The site on this target, a DUF4224 domain-containing protein from Acidobacteriota, poses a problem of mixed chemistry. A helix presents aromatic and aliphatic side chains among charged ones, and the neighbouring loops offer acids, bases and backbone polar groups. A binder has to cover the greasy parts while finding partners for the polar groups it buries.

Target sequence: MPSELTEKKWAVLSERGCEARNLTHEDARYLVHKLGGEGRHGLCIVRNEVAERLTGPVVPADAPSVAAR

The starting binder is a nanobody, numbered sequentially along its chain rather than by an antibody scheme: QVQLQESGGGLVQTGGSLRLSCKASGRTSSILFMAWSRQAPGKQREFVASILLGGSTTYYSGSVKGRFTVSRDNAKETVYLQMNDLKPEDSAVYYCAASTDSYGYDDLEKYDYWGRGTQVTVSS

The two are predicted to dock like this:
Amino acid sequence: MPSELTEKKWAVLSERGCEARNLTHEDARYLVHKLGGEGRHGLCIVRNEVAERLTGPVVPADAPSVAAR
Amino acid sequence: QVQLQESGGGLVQTGGSLRLSCKASGRTSSILFMAWSRQAPGKQREFVASILLGGSTTYYSGSVKGRFTVSRDNAKETVYLQMNDLKPEDSAVYYCAASTDSYGYDDLEKYDYWGRGTQVTVSS
């Protein structure tokens, strides 16, 4: 039976935020193993929508600052 | 460090096919992700396709999905872009990119290493 684990529904988070998203679960596990072996901490696999809630939107470095207020 | 060299560009008729290659050299074992982007004159650089180099997950822009296929060799030194059913709007310089630190599958700012590009021209 196909399962959600074979669909591109998974993201890898670390202490730095979202490392990658839209992965199969197998590839998410590969990435956790590789990053952990390179010393990355706080690694976990979550659903894409969880990663979106936790990491928030990215503001480009050269965008006008709203807080220029 | 990582160096990237694209090849395989050229002139092709509408409906035709081309296969691009990107060879990585240097510290290639540090590469996590590789991608293809393209830029036509007067337009912004556009994400085309990407692959998790140590896995099988691939990503495509909507404009190329179903027509283009990204793949890699077993040694993970070369990434390919098979382009089928080419259209005049696919004409651009195609760039290969690699990331060694993080990944945003269609976020070109996440890619740290870039090739010089290869021209693809699709005639009517």

All structures and binding changes described here are computational predictions, not observations.

At the start, the binder's CDR1 lies by target Lys34, CDR2 covers Asp27 and Tyr30 and reaches Lys8, and CDR3 meets the loop from Arg16 to Asn22. Each variant is built on the running best and compared with it.

## Variant 1: L52S and T57S

Predicted engagement of the target by the L52S, T57S variant wanes sharply. In the starting design, binder Leu52 rests against target Asp27 and Tyr30, while binder Thr57 lies against Lys8, Leu23 and Asp27 and hydrogen-bonds to Asp27. The variant cannot be placed reliably. Both serines give up nonpolar surface, a plausible cause, but their effects cannot be separated.

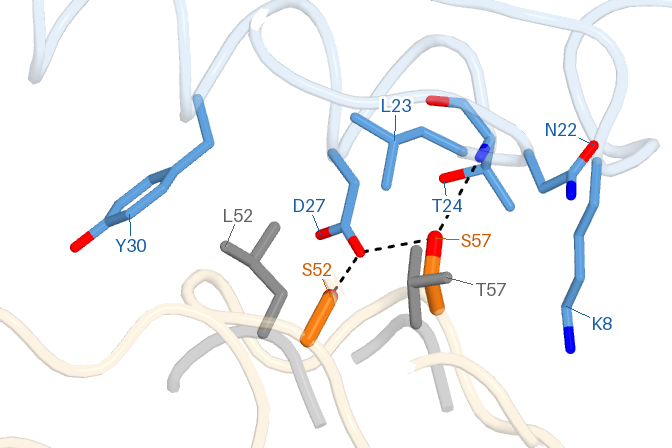
L52S and T57S near target Leu23, Asp27 and Tyr30, with old side chains gray, new ones orange and target residues blue. These views use one predicted model apiece and draw its polar contacts as dashes; the discussion ignores those that don't recur across predictions.

## Variant 2: G54L

The expected effect of G54L is unfavorable for binding. Binder Gly54 only grazes target Tyr30, and with leucine no dependable pose emerges. A branched side chain may fit poorly here, or the loop may miss the flexibility of glycine.

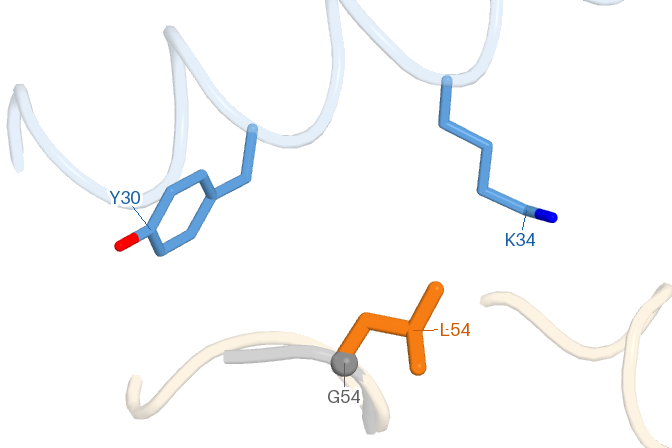
G54L beside target Tyr30 and Lys34.

## Variant 3: G54Y and Y103R

Together, G54Y and Y103R are predicted to enhance affinity, and this variant becomes the running best. Binder Tyr54 lies against target Tyr30, which glycine hardly reached. Binder Tyr103 had contacted Ala20 and shared a backbone hydrogen bond with Glu19. Arg103 instead runs along Arg16 and Glu19 and hydrogen-bonds to the backbone of Arg16 and Cys18, despite the nearby positive charge of Arg16.

The pose also shifts. Binder Ser56 gains a hydrogen bond to target Asp27 and Ser102 meets Leu31 and Leu35, while binder Tyr59 and Tyr105 loosen their hold on Asn22. Contact between the two tyrosine rings may help, but neither replacement can claim the gain alone.

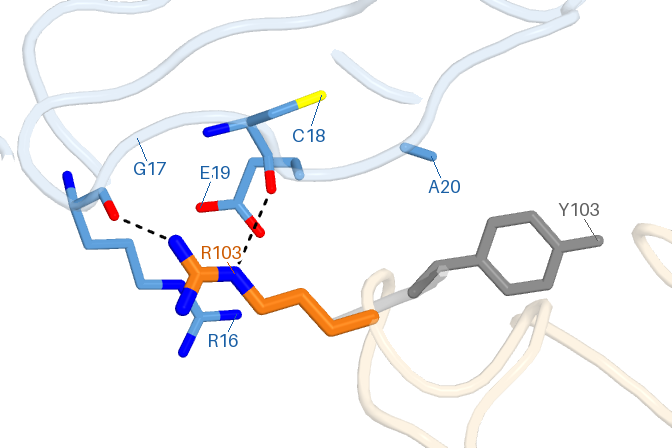
Y103R beside target Arg16, Cys18, Glu19 and Ala20.

## Variant 4: S56R and Y59R

With S56R and Y59R, modelled engagement weakens. Binder Ser56 had hydrogen-bonded to target Asp27, and Tyr59 to the backbone of Arg21. The variant has no trustworthy pose. Arginine might seem a natural partner for Asp27, but it may be too long for a spot that serine already reaches, and Arg59 could bring positive charge near Arg21.

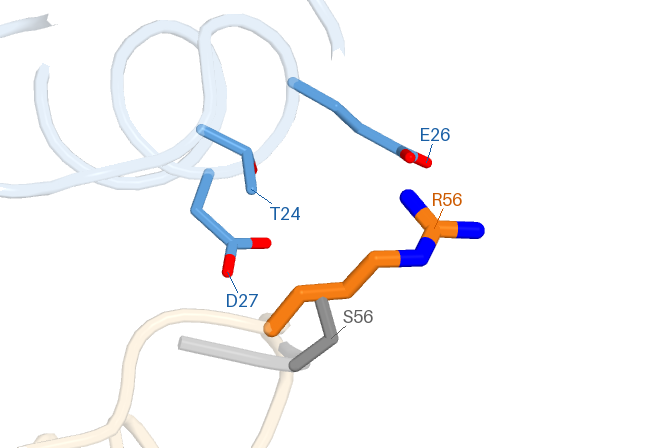
S56R, laid onto the earlier design's pose, near target Thr24, Glu26 and Asp27.

## Variant 5: L32Y

L32Y has a favorable effect on computed binding and joins the running best. Binder Leu32 contacted target Leu31 and Lys34. Tyrosine keeps both, extends to Leu35 and Glu38, and hydrogen-bonds to Glu38, although binder Ser102 loses its packing against Glu19 and Leu35. The likely reason for the gain is that the ring covers more of the helix while its hydroxyl finds an acid at the edge of the patch.

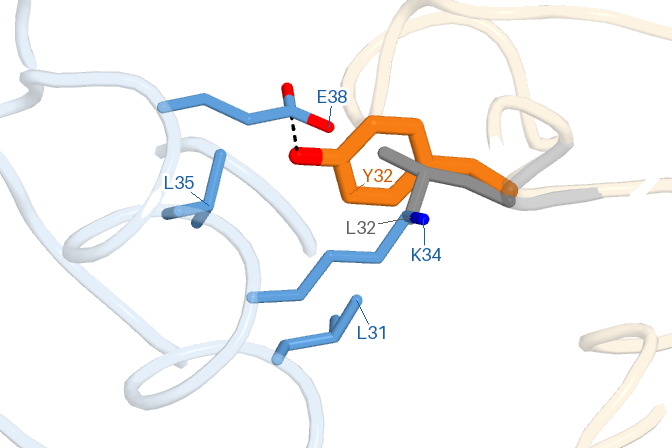
L32Y, with the old binder laid onto the new pose, beside target Leu31, Lys34, Leu35 and Glu38.

## Variant 6: R103Q and D107L

The R103Q, D107L variant is predicted to be about affinity-neutral, so the running best stays. Binder Gln103 retains arginine's contact with target Arg16 and Glu19, removes the like-charge pairing, and hydrogen-bonds to the backbone of Cys18 and Glu19. Binder Asp107 had no steady partner, and leucine merely brushes target Ala68. Position 103 seems not to need a positive charge, though the two replacements could offset each other.

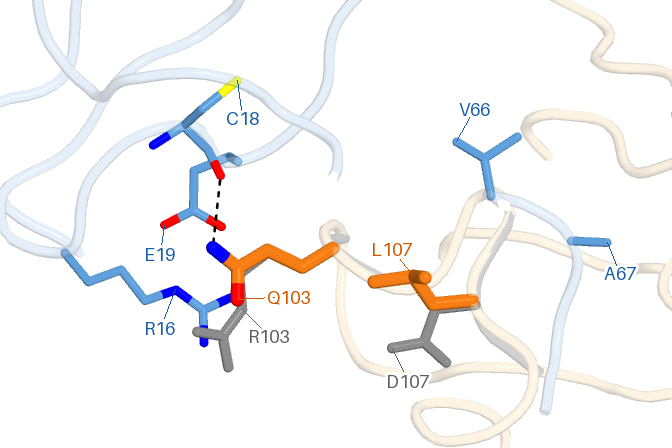
R103Q and D107L with target Arg16, Cys18, Glu19, Val66 and Ala67.

## Variant 7: S30P

Computed engagement falls steeply with S30P. Binder Ser30 has only glancing contact with target Lys34, yet the proline variant finds no reliable pose, so that contact explains little. Proline restricts the backbone and removes an amide hydrogen, which may disturb CDR1 between Ser29 and Tyr32, both of which contact Lys34.

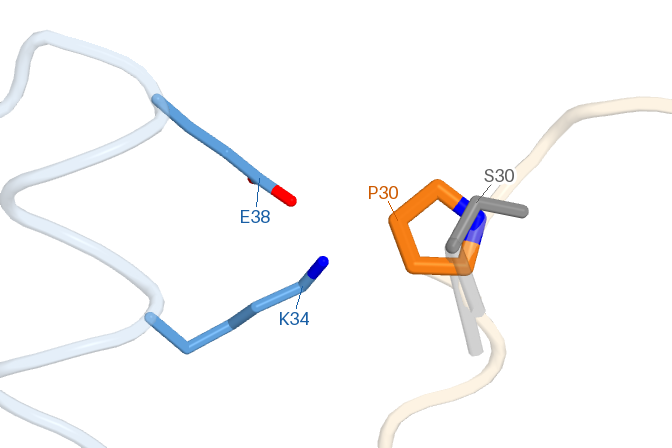
S30P near target Lys34 and Glu38.

## Variant 8: F33Y and L53V

The predicted effect of F33Y with L53V is favorable, and both pass into the running best. Neither binder Phe33 nor Leu53 had a steady target contact in the preceding design. Tyr33 now lightly touches target Ala20 and Leu31, and the backbone of Val53 hydrogen-bonds to Tyr30. Since valine's side chain does not make that bond, the benefit may come from how the loop settles, with either replacement contributing.

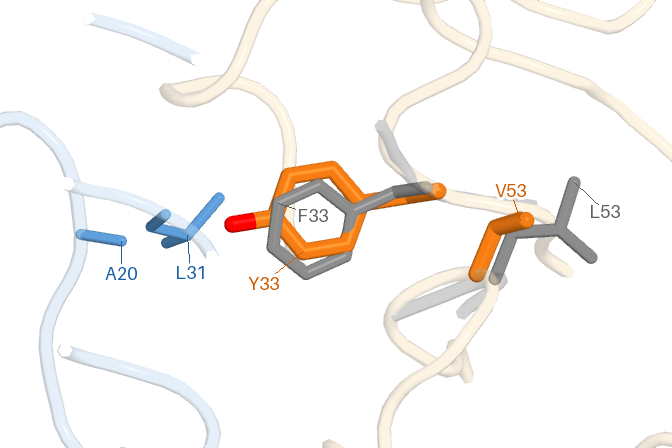
F33Y and L53V with target Ala20 and Leu31.

## Variant 9: Y54D

Y54D is modelled as a strongly affinity-reducing change. Binder Tyr54 had rested against target Tyr30, and the aspartate variant has no convincing placement. It removes the ring and may put a negative charge near target Asp27. Taken with the earlier leucine result, this suggests that position 54 benefits from an aromatic face more than from bulk alone.

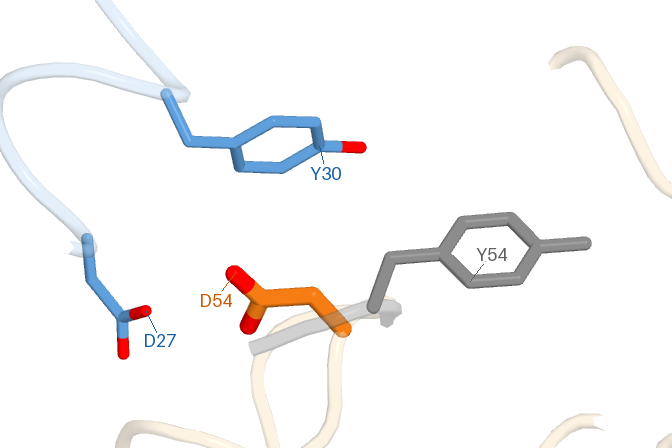
Y54D, laid onto the earlier design's pose, near target Asp27 and Tyr30.

## Variant 10: S30P in the updated design

Predicted engagement declines when S30P is made on the present running best. This time a pose holds, and binder Pro30 skims target Lys34 much as serine does. However, the backbone hydrogen bond from binder Val53 to target Tyr30 disappears. Both proline results are consistent with a backbone disturbance that spreads beyond position 30.

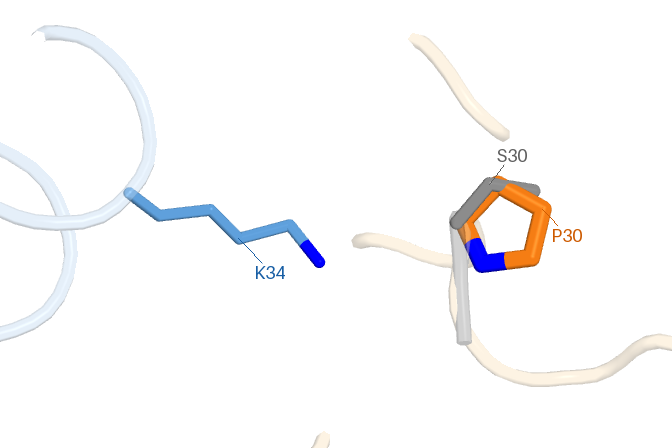
S30P beside target Lys34.

## Variant 11: T57V and S102N

T57V with S102N is expected to be highly unfavorable for binding. In the running best, binder Thr57 fits against target Leu23 and Asp27 and hydrogen-bonds to Asp27 and the Thr24 backbone, while binder Ser102 hydrogen-bonds to Glu19. No credible pose remains. Valine keeps threonine's shape without its hydroxyl, which suggests the polar bonds matter, though the larger Asn102 may also be responsible.

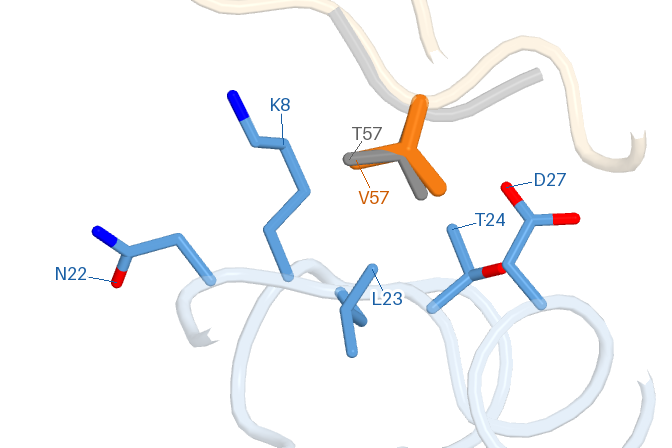
T57V, laid onto the earlier design's pose, near target Leu23, Thr24 and Asp27.

## Variant 12: D101E and S102M

The D101E, S102M variant brings a large predicted loss of affinity. Binder Asp101 had formed a salt bridge with target Arg16, next to the bond from Ser102 to Glu19, and the new complex cannot be modelled with confidence. Glutamate keeps the charge but moves it outward, and methionine has no hydroxyl to donate. This stretch of CDR3 may need short polar side chains.

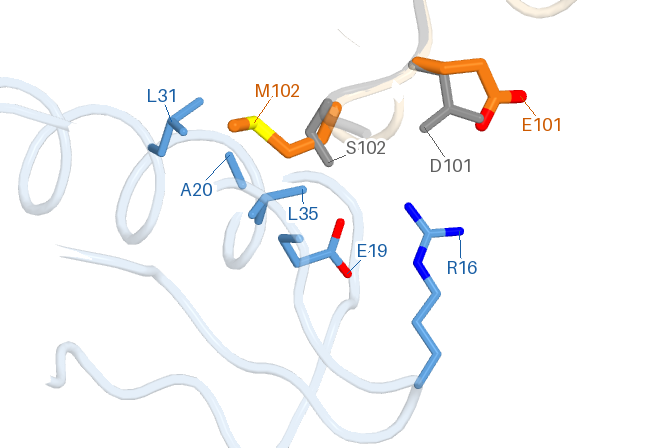
D101E and S102M, laid onto the earlier design's pose, near target Arg16, Glu19, Leu31 and Leu35.

## Variant 13: Y59R and Y105Q

Modelled engagement drops with Y59R and Y105Q. Binder Tyr59 had hydrogen-bonded to the backbone of target Arg21, whereas arginine makes only faint contact with Arg21 and Asn22. Binder Tyr105 had covered Ala20 and Arg21 and hydrogen-bonded to the latter. Glutamine keeps Ala20 and bonds to the Arg21 backbone, but no longer lies along that residue. A weaker grip on Arg21 from both positions probably accounts for the loss.

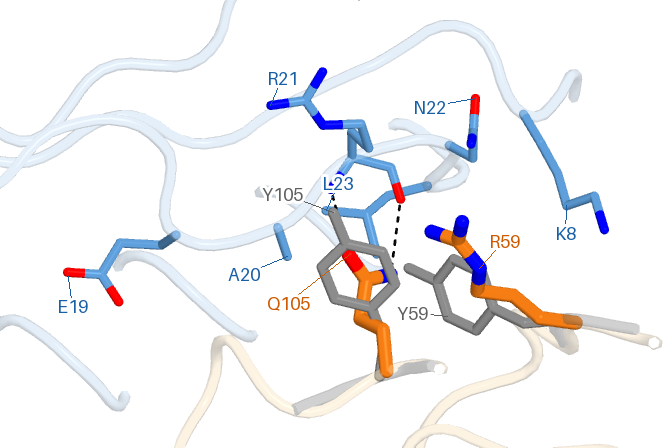
Y59R and Y105Q around target Ala20, Arg21 and Asn22.

## Variant 14: Y33L and T57N

The computed effect of Y33L with T57N is strongly unfavorable. Binder Tyr33 had only light contact with target Ala20 and Leu31, while Thr57 was closely tied to Leu23, Thr24 and Asp27. The variant's pose is uncertain. Asparagine can hydrogen-bond, but with a different reach and shape, so it may miss threonine's partners. Losing the ring at 33 could also unsettle the binder.

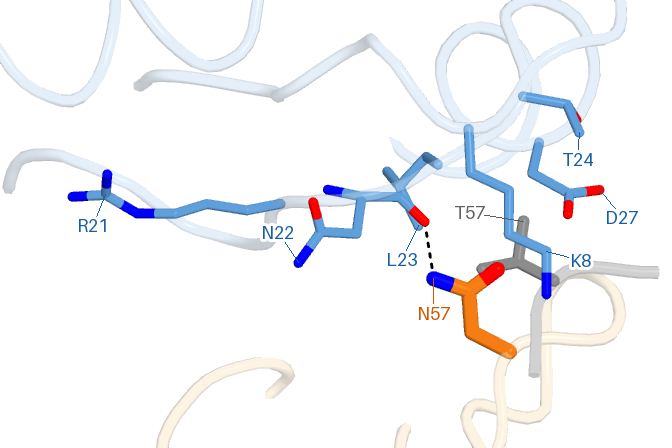
T57N near target Leu23, Thr24 and Asp27.

## Variant 15: T58D and Y105I

T58D with Y105I is predicted to reduce affinity. Binder Asp58 keeps threonine's backbone hydrogen bond to target Lys8 and adds a salt bridge to it, and binder Asp106 gains one with Arg21. Ile105 still contacts Ala20 and Arg21 but lacks tyrosine's hydrogen bond. Exposed salt bridges often yield little because water competes for the charges, and here they may not repay the loss of Tyr105.

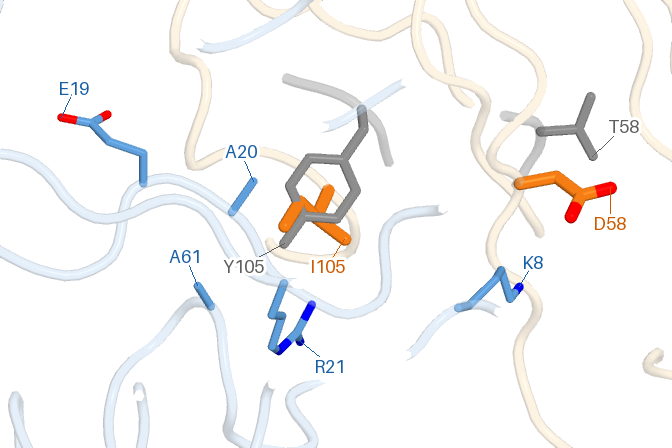
T58D and Y105I with target Lys8, Ala20 and Arg21.

## Variant 16: T57S and R103F

Expected engagement falls far with T57S and R103F. Binder Thr57 had held target Leu23, Thr24 and Asp27, and Arg103 had lain along Arg16 and Glu19. The variant yields no secure pose. Serine keeps the hydroxyl but drops the methyl group, which may both fill space and orient it. Phenylalanine, meanwhile, offers no polar side-chain group to a charged loop.

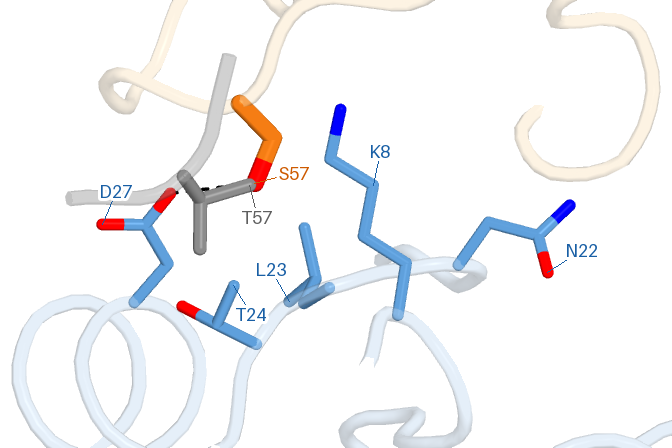
T57S near target Lys8, Leu23, Thr24 and Asp27.

## Variant 17: L52F and T57L

L52F with T57L has a markedly unfavorable effect on predicted binding. Binder Leu52 had nestled against target Asp27, Tyr30 and Leu31, with Thr57 bonded to Asp27 alongside it. Again the binder cannot be positioned reliably. Two larger side chains may crowd Asp27 while depriving it of a hydroxyl partner.

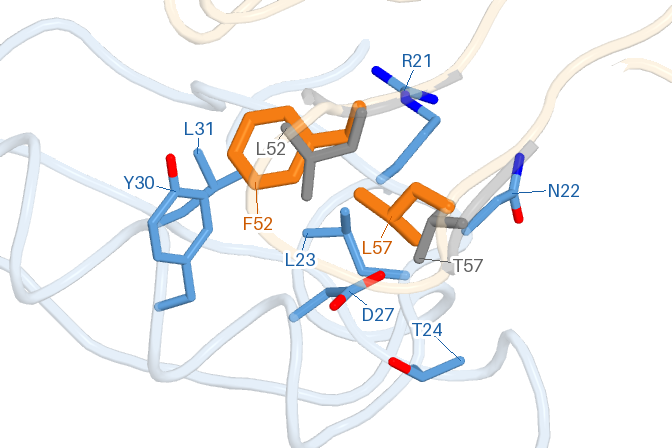
L52F and T57L, laid onto the earlier design's pose, near target Leu23, Asp27, Tyr30 and Leu31.

## Variant 18: S29E and Y105W

The S29E, Y105W variant is affinity-reducing in the prediction. Binder Glu29 keeps serine's backbone hydrogen bond to target Lys34 but forms no salt bridge. Trp105 covers Ala20 and Arg21 as tyrosine did, without the hydrogen bond to Arg21. A larger ring apparently does not make up for the hydroxyl, although Glu29 may carry its own cost.

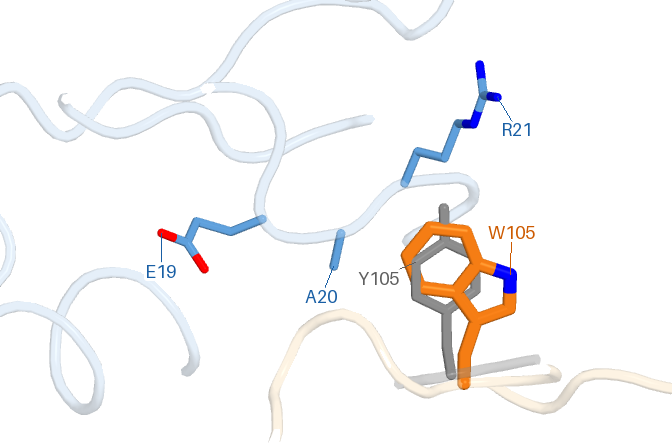
Y105W beside target Glu19, Ala20 and Arg21.

## What the predictions favor

The best design overall is variant 8, which carries L32Y, F33Y, L53V, G54Y and Y103R. Its predicted binding is far better than that of the starting design, and its modelled interface is moderately confident.

Final sequence: QVQLQESGGGLVQTGGSLRLSCKASGRTSSIYYMAWSRQAPGKQREFVASILVYGSTTYYSGSVKGRFTVSRDNAKETVYLQMNDLKPEDSAVYYCAASTDSRGYDDLEKYDYWGRGTQVTVSS

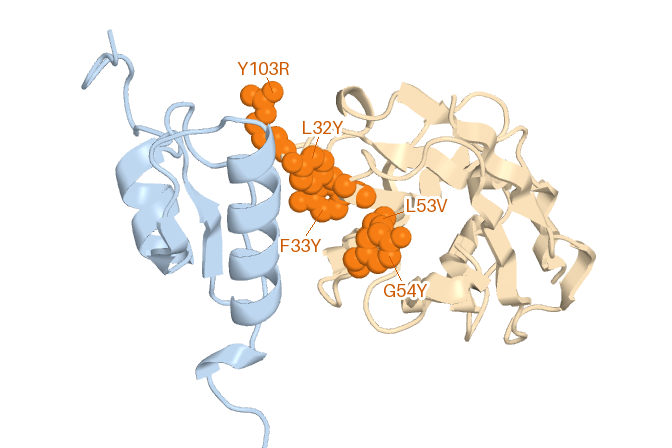
The whole final complex, with the target pale blue, the binder pale orange and side chains that differ from the start as orange spheres.

On the target's helix, the predictions favor tyrosine at binder position 32, spanning Leu31 to Glu38, and at 54, against Tyr30. Single replacements support both choices. Around target Asp27 they favor compact side chains: Leu52 for nonpolar contact, with Ser56 and Thr57 for hydrogen bonds. Every variant replacing Thr57 is predicted to bind far worse, though each also carries another change. Tyr33 and Val53 are supported only as a pair.

Along the target's loop, the predictions favor binder Asp101 opposite Arg16, Ser102 opposite Glu19, a long polar side chain such as arginine or glutamine at 103, and tyrosines at 59 and 105 to hold Arg21, all on evidence from paired replacements. They disfavor proline at 30, leucine or aspartate at 54, extra bulk around Asp27, and giving up an established hydrogen bond for a larger or charged side chain.